Target, an SCP domain-containing protein from Cytophagia: MRFSKYFLLITLFLSVGTSLNAQRKWNDKYYEELNDNNFRSFKLFKERIDLDDVDYKVLNAAIFFITNEARIEKGIAPVSYQSNLEIMAWNHSVEMGKEDFFDHINKKDKKRSTPEQRAVLAGITNPSISENIAAVGGIYFGSYLELADHMVDKWIQSPPHAKTLYSEDVIQLGCGAYYYKGVWQGNKAIWKQGDGFWLTTQNFQSFAEIVSEKSKDSAPSK

Starting design, a 92-residue minibinder: MTEIEKLAKEQLSNKNYTEEEIKNLAEVFEEFAESLVKFGGIELDDEDKIAFGSYLSMEVFDFEKPKDAIKWLKENEKKLLEEYLEIYKKNK

Here is the predicted structure of the unmutated complex.
Amino acid sequence: MRFSKYFLLITLFLSVGTSLNAQRKWNDKYYEELNDNNFRSFKLFKERIDLDDVDYKVLNAAIFFITNEARIEKGIAPVSYQSNLEIMAWNHSVEMGKEDFFDHINKKDKKRSTPEQRAVLAGITNPSISENIAAVGGIYFGSYLELADHMVDKWIQSPPHAKTLYSEDVIQLGCGAYYYKGVWQGNKAIWKQGDGFWLTTQNFQSFAEIVSEKSKDSAPSK
Amino acid sequence: MTEIEKLAKEQLSNKNYTEEEIKNLAEVFEEFAESLVKFGGIELDDEDKIAFGSYLSMEVFDFEKPKDAIKWLKENEKKLLEEYLEIYKKNK
Repeated sequence: MRFSKYFLLITLFLSVGTSLNAQRKWNDKYYEELNDNNFRSFKLFKERIDLDDVDYKVLNAAIFFITNEARIEKGIAPVSYQSNLEIMAWNHSVEMGKEDFFDHINKKDKKRSTPEQRAVLAGITNPSISENIAAVGGIYFGSYLELADHMVDKWIQSPPHAKTLYSEDVIQLGCGAYYYKGVWQGNKAIWKQGDGFWLTTQNFQSFAEIVSEKSKDSAPSK
Repeated sequence: MTEIEKLAKEQLSNKNYTEEEIKNLAEVFEEFAESLVKFGGIELDDEDKIAFGSYLSMEVFDFEKPKDAIKWLKENEKKLLEEYLEIYKKNK
């Protein structure tokens, strides 16, 4: 019986093919596998957003890759993904929605007040943080890629946000977006009642690379 | 004090802006609201004006100097009005 070796090889090739078709969930390894030449064709980025079941990991990654695309186009070095920066960015976007504010300073929780304090909470011991925030409403029955394009374009078109996004002093990035469906009374009625809006944060680390550390804060859902 | 000026004071209170600088920004926001009505062919109630003022506040939030924000707003007025009208019409 010398045919089992060939059947095993054929089965392995078929198994690899079916594995590629089963990618329905974000995996942080995709930050290493995708680049500015191929991310726009990635299936998860092209999927339509379900506003009742947003995949924040996918959205955060789309924002990251579009940010690097913009940097590369300007001849500026791309930044590396860092998961602690994603955690702090996402939690700030969540807080801005749920606690009804729009600011780099969180007056509702003293442990999350400044970007550096939020970085420490996320497990960063030597933070040097730059931050962009944006609020976008009236949204977006399109793909994750279309929404992320819009979010990043808003920063690029704004001089102080562009200055942060195109900084040559930053080396790492994490992004965090959050869809809030409730009433936003403190910033009332950028969007009328019943409308959802997006809060989005970019957090960049300058000078020293973050070594992986355990976060004390919540990871993005999905 | 207009509703837009009250909004601007509330939303920009954490900046190192003077009360006069916030007032100057709010006056530009009022001018832009008038332009939005004319350009968009729409009517704005007080809540609509507050929503538009909040949109403009978020666009200028990170400017270090209000004079630079005012210059940028005026240079980009048409683009900002078109962007907000897109949001306004989608949420109607």

The site was made largely of target loops. It offered nonpolar surface at Phe102, Pro159, Pro160, Ile190 and Trp191, histidines at His104 and His161, and positive charge at Lys154 and Lys192. The binder met it mainly with helices 3 and 4 and the loop between them. All structures and binding effects described here were computed, and none was measured.

The first step, p.Asp62Asn, was predicted to be strongly unfavorable for binding. In its binder loop, Asp62 had hydrogen-bonded to target His104 and His161 while resting against both and against Pro160. The variant could not be placed on the target with confidence. Asparagine is nearly the same size, so the histidines probably needed the charge or the paired acceptor oxygens of a carboxylate.

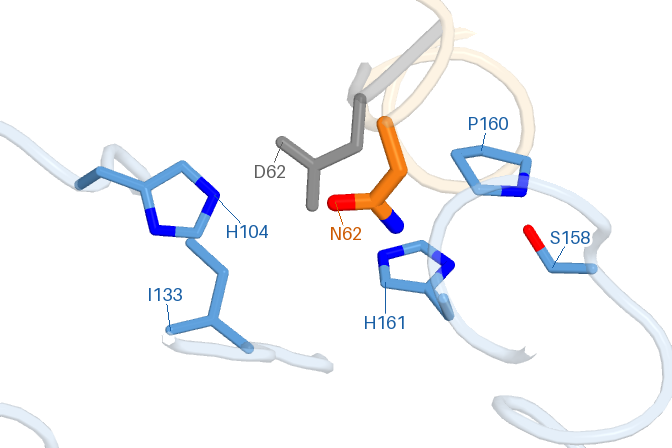
Binder p.Asp62Asn laid onto the parent pose, with the old side chain gray, the new one orange, and target His104, Pro160, His161 and their neighbors blue. These views use one predicted model apiece and draw its polar contacts as dashes; the discussion ignores those that don't recur across predictions.

Modeling suggested that, upon p.Phe61Tyr, the binder lost affinity for the target. Phe61, on helix 3, had lain against target Phe102, Asp103 and His104. Tyrosine kept only Asp103, to which it added a hydrogen bond. Several contacts shifted elsewhere too, but the new polar interactions apparently did not make up for leaving the target's rings.

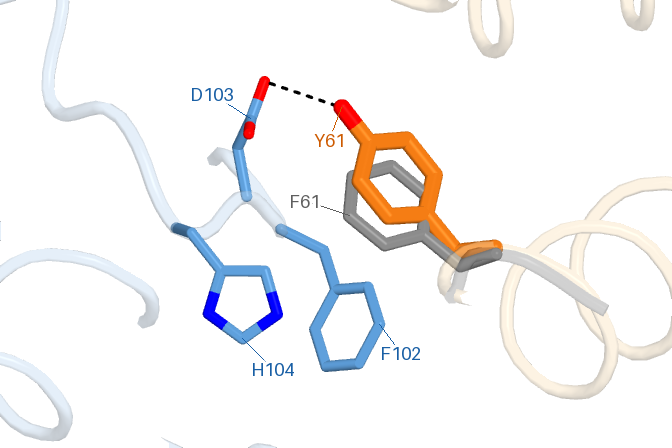
Binder p.Phe61Tyr beside target Phe102, Asp103 and His104.

With p.Met58Ser, the predicted interaction suffered. Methionine had reached from binder helix 3 to target Phe102, Ala135 and Trp184, whereas serine met only Phe102. A short polar side chain probably left this hydrophobic patch underfilled.

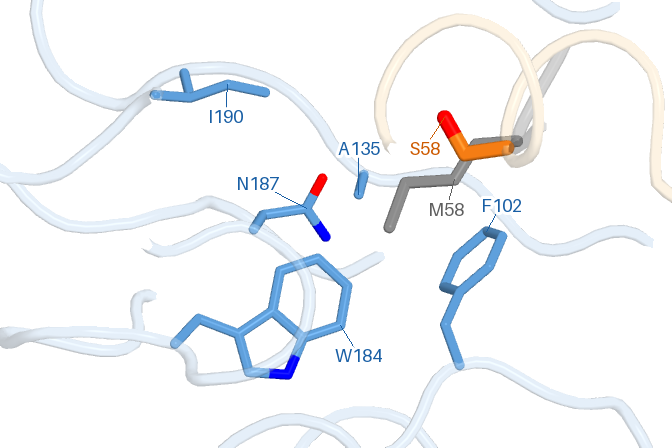
Binder p.Met58Ser with target Phe102, Ala135, Trp184, Asn187 and Ile190.

Set against the parent sequence, the p.Gln11Phe variant was expected to bind about the same. This helix 1 position gave up a hydrogen bond to target Asn187 and gained nonpolar contact with target Phe102, in what seemed an even trade.

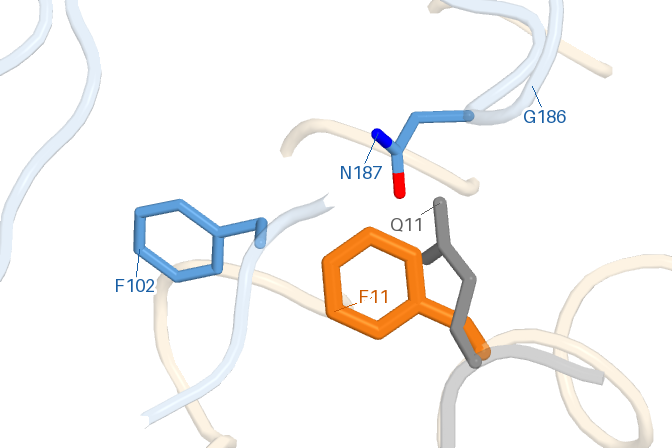
Binder p.Gln11Phe near target Phe102, Gly186 and Asn187.

The substitution p.Trp72Gln was computed to be highly unfavorable. The indole on binder helix 4 had covered target Pro159, and with glutamine no reliable bound arrangement emerged. Aromatic faces pair well with proline rings, and a flexible amide likely could not supply that surface.

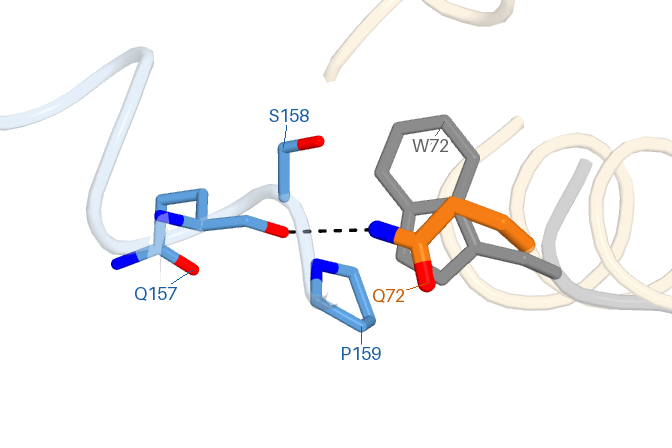
Binder p.Trp72Gln with target Gln157, Ser158 and Pro159.

Upon p.Phe63Ile, the binder lost affinity in the modeling. Its loop residue Phe63 had sat against target Pro159 and Pro160. The variant adopted a different pose, with isoleucine against target Arg24. This suggested that the ring helped locate the binder on the prolines, and that hydrophobicity alone was not enough.

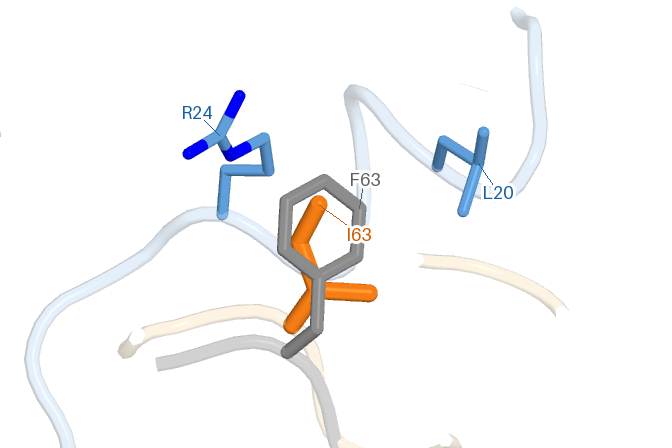
Binder p.Phe63Ile, with the old binder laid onto the new pose, near target Leu20 and Arg24.

The modeled interaction between the target and the p.Ser54Trp variant was essentially unaffected. On helix 3, serine had only grazed target Asn187 and Ile190, while tryptophan lay along target Trp184, Gly186 and Asn187. Binder Lys79 meanwhile lost its hydrogen bond to target Gln157. The added surface brought no net benefit, and the starting design remained the parent sequence.

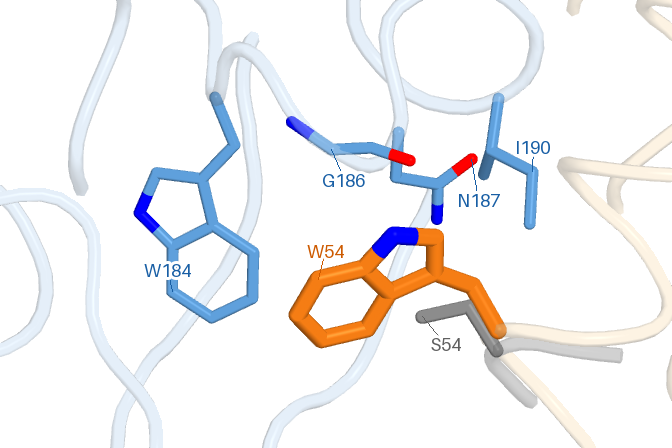
Binder p.Ser54Trp beside target Trp184, Gly186, Asn187 and Ile190.

Compared with the parent sequence, the p.Lys79Arg variant was predicted to bind tighter. On helix 4, lysine had both touched and hydrogen-bonded to target Gln157. Arginine kept only the packing, and the salt bridge from binder Glu83 to target Lys154 also disappeared. These losses did not explain the gain, although a flat guanidinium group may sit well against a glutamine. The substitution was carried forward.

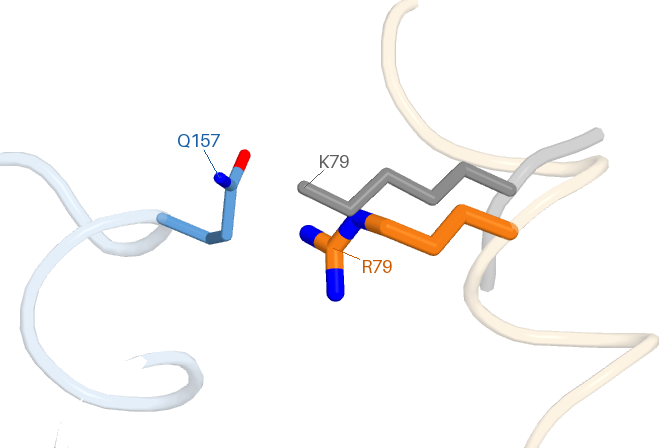
Binder p.Lys79Arg next to target Gln157.

The next step repeated p.Trp72Gln on the new parent sequence, and the prediction was strongly unfavorable. Here binder Trp72 had contacted target Ser158 and Pro159 and hydrogen-bonded to the backbone of Gln157. Glutamine preserved the bond but lost the packing, which pointed to the ring surface as the important feature. Binder Met58 also left target Phe102, and binder Glu59 lost its salt bridge to target Lys154.

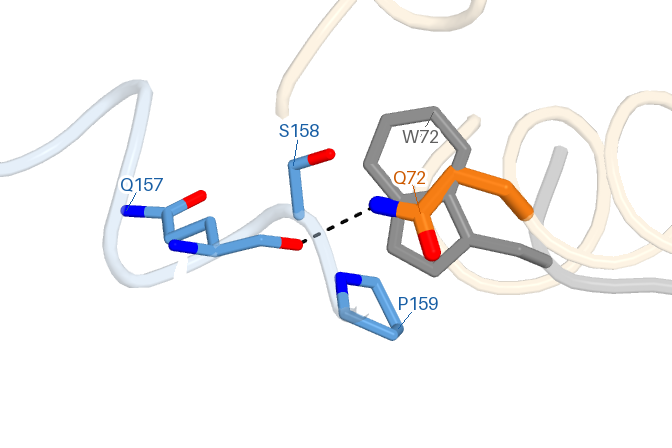
Binder p.Trp72Gln alongside target Gln157, Ser158 and Pro159.

Modeling indicated that the binder retained its affinity upon p.Lys90Arg. This helix 4 side chain moved from target Tyr140 to Ile139, while binder Asn14 and Phe61 lost packing against target Asp103 and Phe102, respectively. Either long, basic residue seemed acceptable, and lysine stayed.

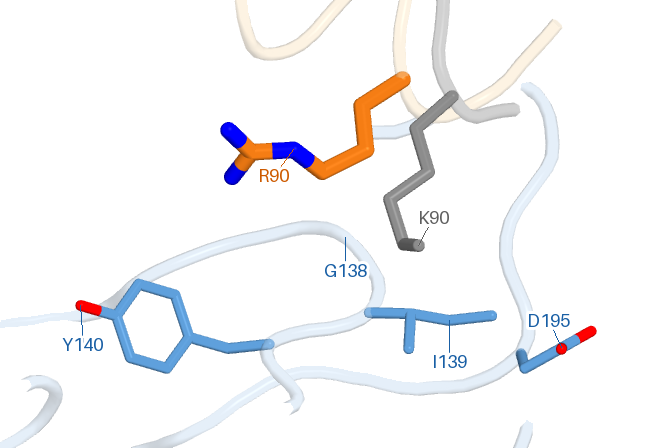
Binder p.Lys90Arg with target Gly138, Ile139, Tyr140 and Asp195.

The predicted interaction was little affected by p.Tyr84Phe. Removing the hydroxyl on helix 4 turned a glancing approach to target Ile190 into closer packing. Neither the hydroxyl nor the closer fit appeared to matter much, and the substitution was not kept.

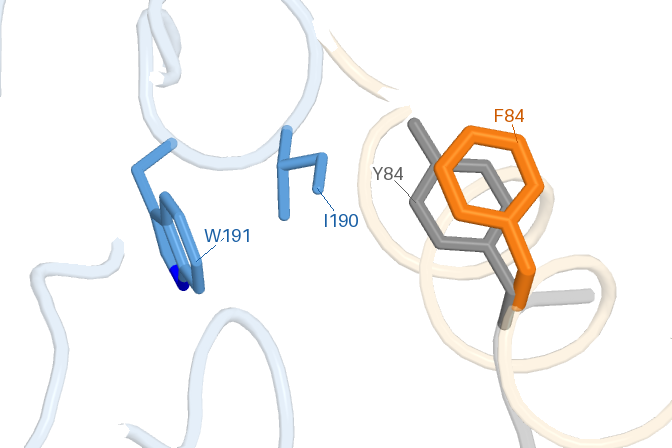
Binder p.Tyr84Phe beside target Ile190 and Trp191.

Relative to the parent sequence, the p.Met58Leu variant was computed to bind more weakly. Leucine held on to target Phe102 and picked up Ile190, but no longer reached Ala135 or Trp184. Binder Asn14 also lost its packing against target Asp103. Together with the serine result, this suggested that the patch suited methionine's long, flexible, unbranched chain.

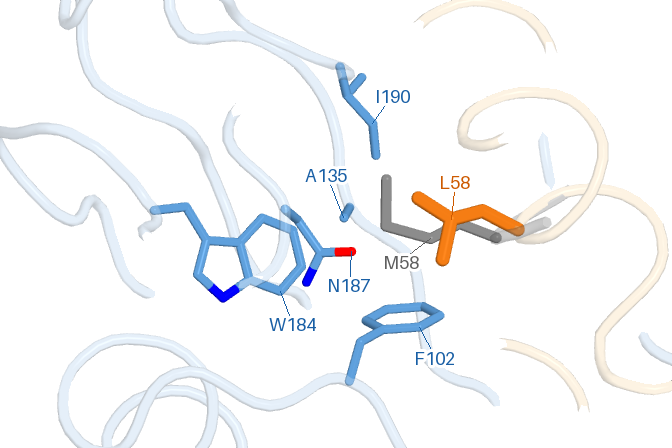
Binder p.Met58Leu among target Phe102, Ala135, Trp184, Asn187 and Ile190.

For p.Phe63Val, the predicted effect was severely unfavorable. Where the binder's phenyl ring had spanned target Pro159 and Pro160, valine yielded no trustworthy model of the complex. Like isoleucine it is branched close to the backbone, and it presumably offered the prolines even less surface.

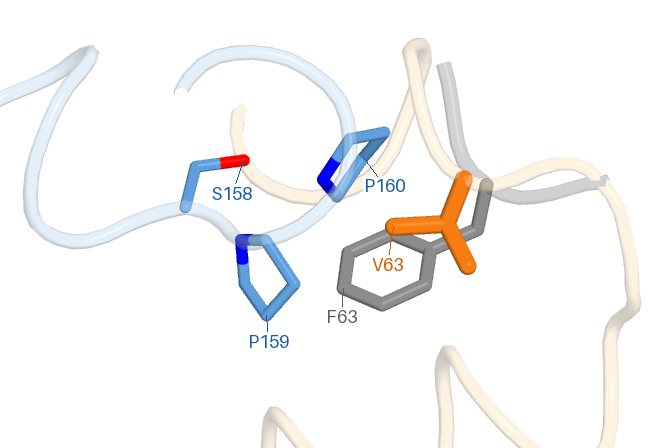
Binder p.Phe63Val laid onto the parent pose, with target Ser158, Pro159 and Pro160.

Modeling suggested that, upon p.Phe63Ala, the binder lost much of its affinity. With only a methyl group in place of the ring that had met target Pro159 and Pro160, its placement was again uncertain. Alanine is unbranched, so the missing ring was the simplest explanation for all three substitutions at this position.

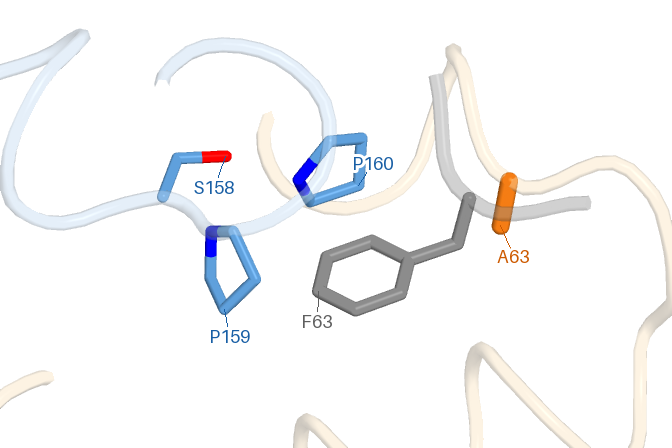
Binder p.Phe63Ala near target Ser158, Pro159 and Pro160.

The computed interaction between the target and the p.Glu59Thr variant suffered. Glutamate on helix 3 had formed a salt bridge with target Lys154, whereas the shorter, neutral threonine merely brushed target Ser158. Binder Trp72 and Arg79 also lost contacts with target Gln157. A new hydrogen bond from binder Asn91 to the backbone of target Ile190 seemingly could not compensate.

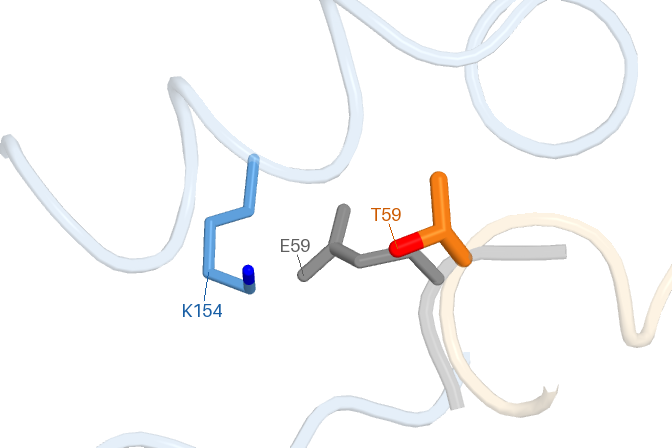
Binder p.Glu59Thr with target Lys154.

The p.Glu83Tyr variant and the parent sequence were predicted to bind about equally. By this step Glu83, on binder helix 4, made only marginal contact with target Lys154. Tyrosine leaned on target His150 and hydrogen-bonded to it, perhaps gaining no more than it cost to displace water there. Glutamate was retained.

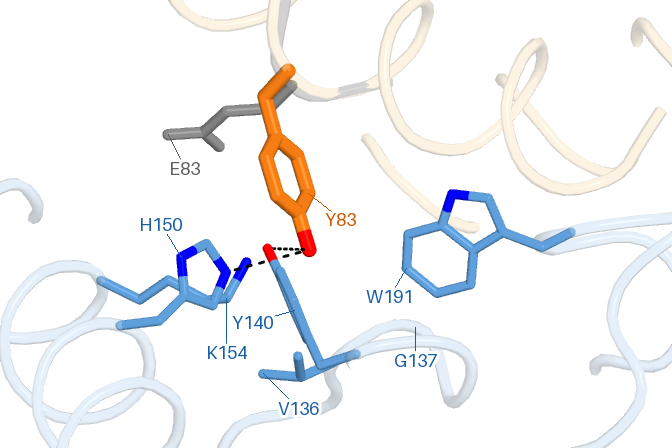
Binder p.Glu83Tyr with target His150, Lys154 and surrounding residues.

The substitution p.Ile50Gly had no appreciable predicted effect. Neither residue at this helix 3 position made lasting contact with the target, which probably explained the tolerance, although binder Asn14 lost packing against target Asp103. Glycine generally destabilizes helices and brought no advantage here, and the parent sequence stood.

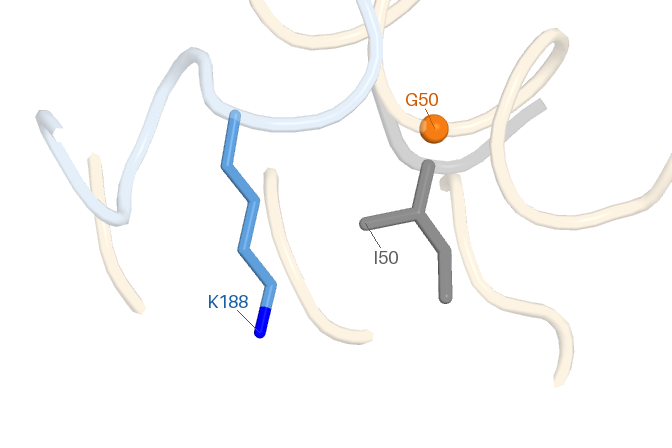
Binder p.Ile50Gly near target Lys188.

Upon p.Phe61Leu, modeling suggested a large gain in affinity. Phenylalanine on helix 3 had touched target Phe102, Asp103 and His104, while leucine touched Phe102 alone. Elsewhere, binder Gln11 gained a hydrogen bond to the backbone of target Phe102, and binder Tyr55 came against target Trp191. The smaller nonpolar side chain may have let the binder settle more closely, which would also fit the poorer result with the bulkier tyrosine. The substitution was carried forward.

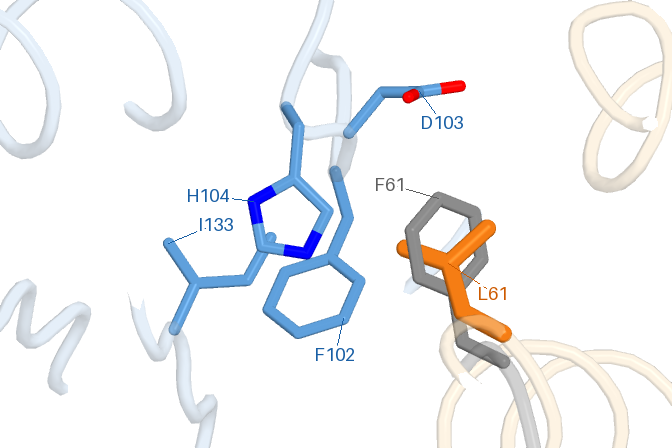
Binder p.Phe61Leu beside target Phe102, Asp103, His104 and Ile133.

The best design overall was p.Phe61Leu/p.Lys79Arg. It was predicted to bind far better than the starting design, and its interface was modeled with confidence.

Final sequence: MTEIEKLAKEQLSNKNYTEEEIKNLAEVFEEFAESLVKFGGIELDDEDKIAFGSYLSMEVLDFEKPKDAIKWLKENEKRLLEEYLEIYKKNK

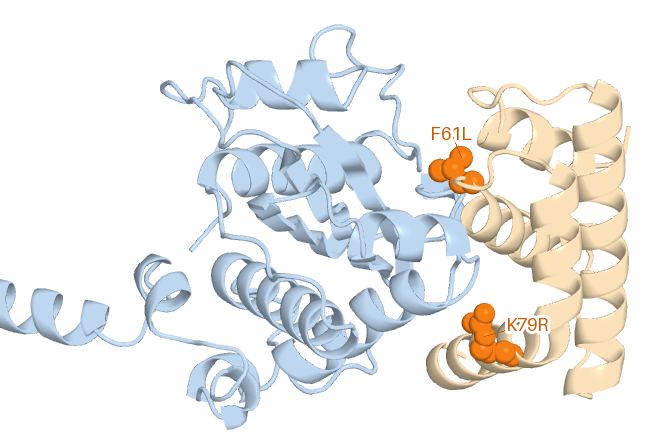
The whole final complex, with the target pale blue, the binder pale orange and the p.Phe61Leu/p.Lys79Arg side chains as orange spheres.

Above all, the predictions favored a binder that held the target's Pro159 to His161 segment and the nearby His104. That called for a carboxylate at binder position 62, facing the histidines, and aromatic rings at positions 63 and 72, facing the prolines. Every replacement tried at these positions lowered predicted binding, usually sharply. Even the matching amide could not stand in for Asp62, nor could aliphatic residues for Phe63.

Along binder helix 3, the predictions favored methionine at 58 over serine or leucine, and glutamate at 59 within reach of target Lys154. Both gains came from conservative substitutions at existing contacts: a compact, nonpolar leucine at 61 against target Phe102, and, on helix 4, arginine at 79 against target Gln157. Binder positions 11, 50, 54, 83, 84 and 90 each tolerated the one substitution tried, but new contacts there brought no predicted gain. The changes to avoid were neutralizing Asp62, removing the rings of Phe63 or Trp72, shortening Met58 or Glu59, and putting a larger, more polar ring at position 61.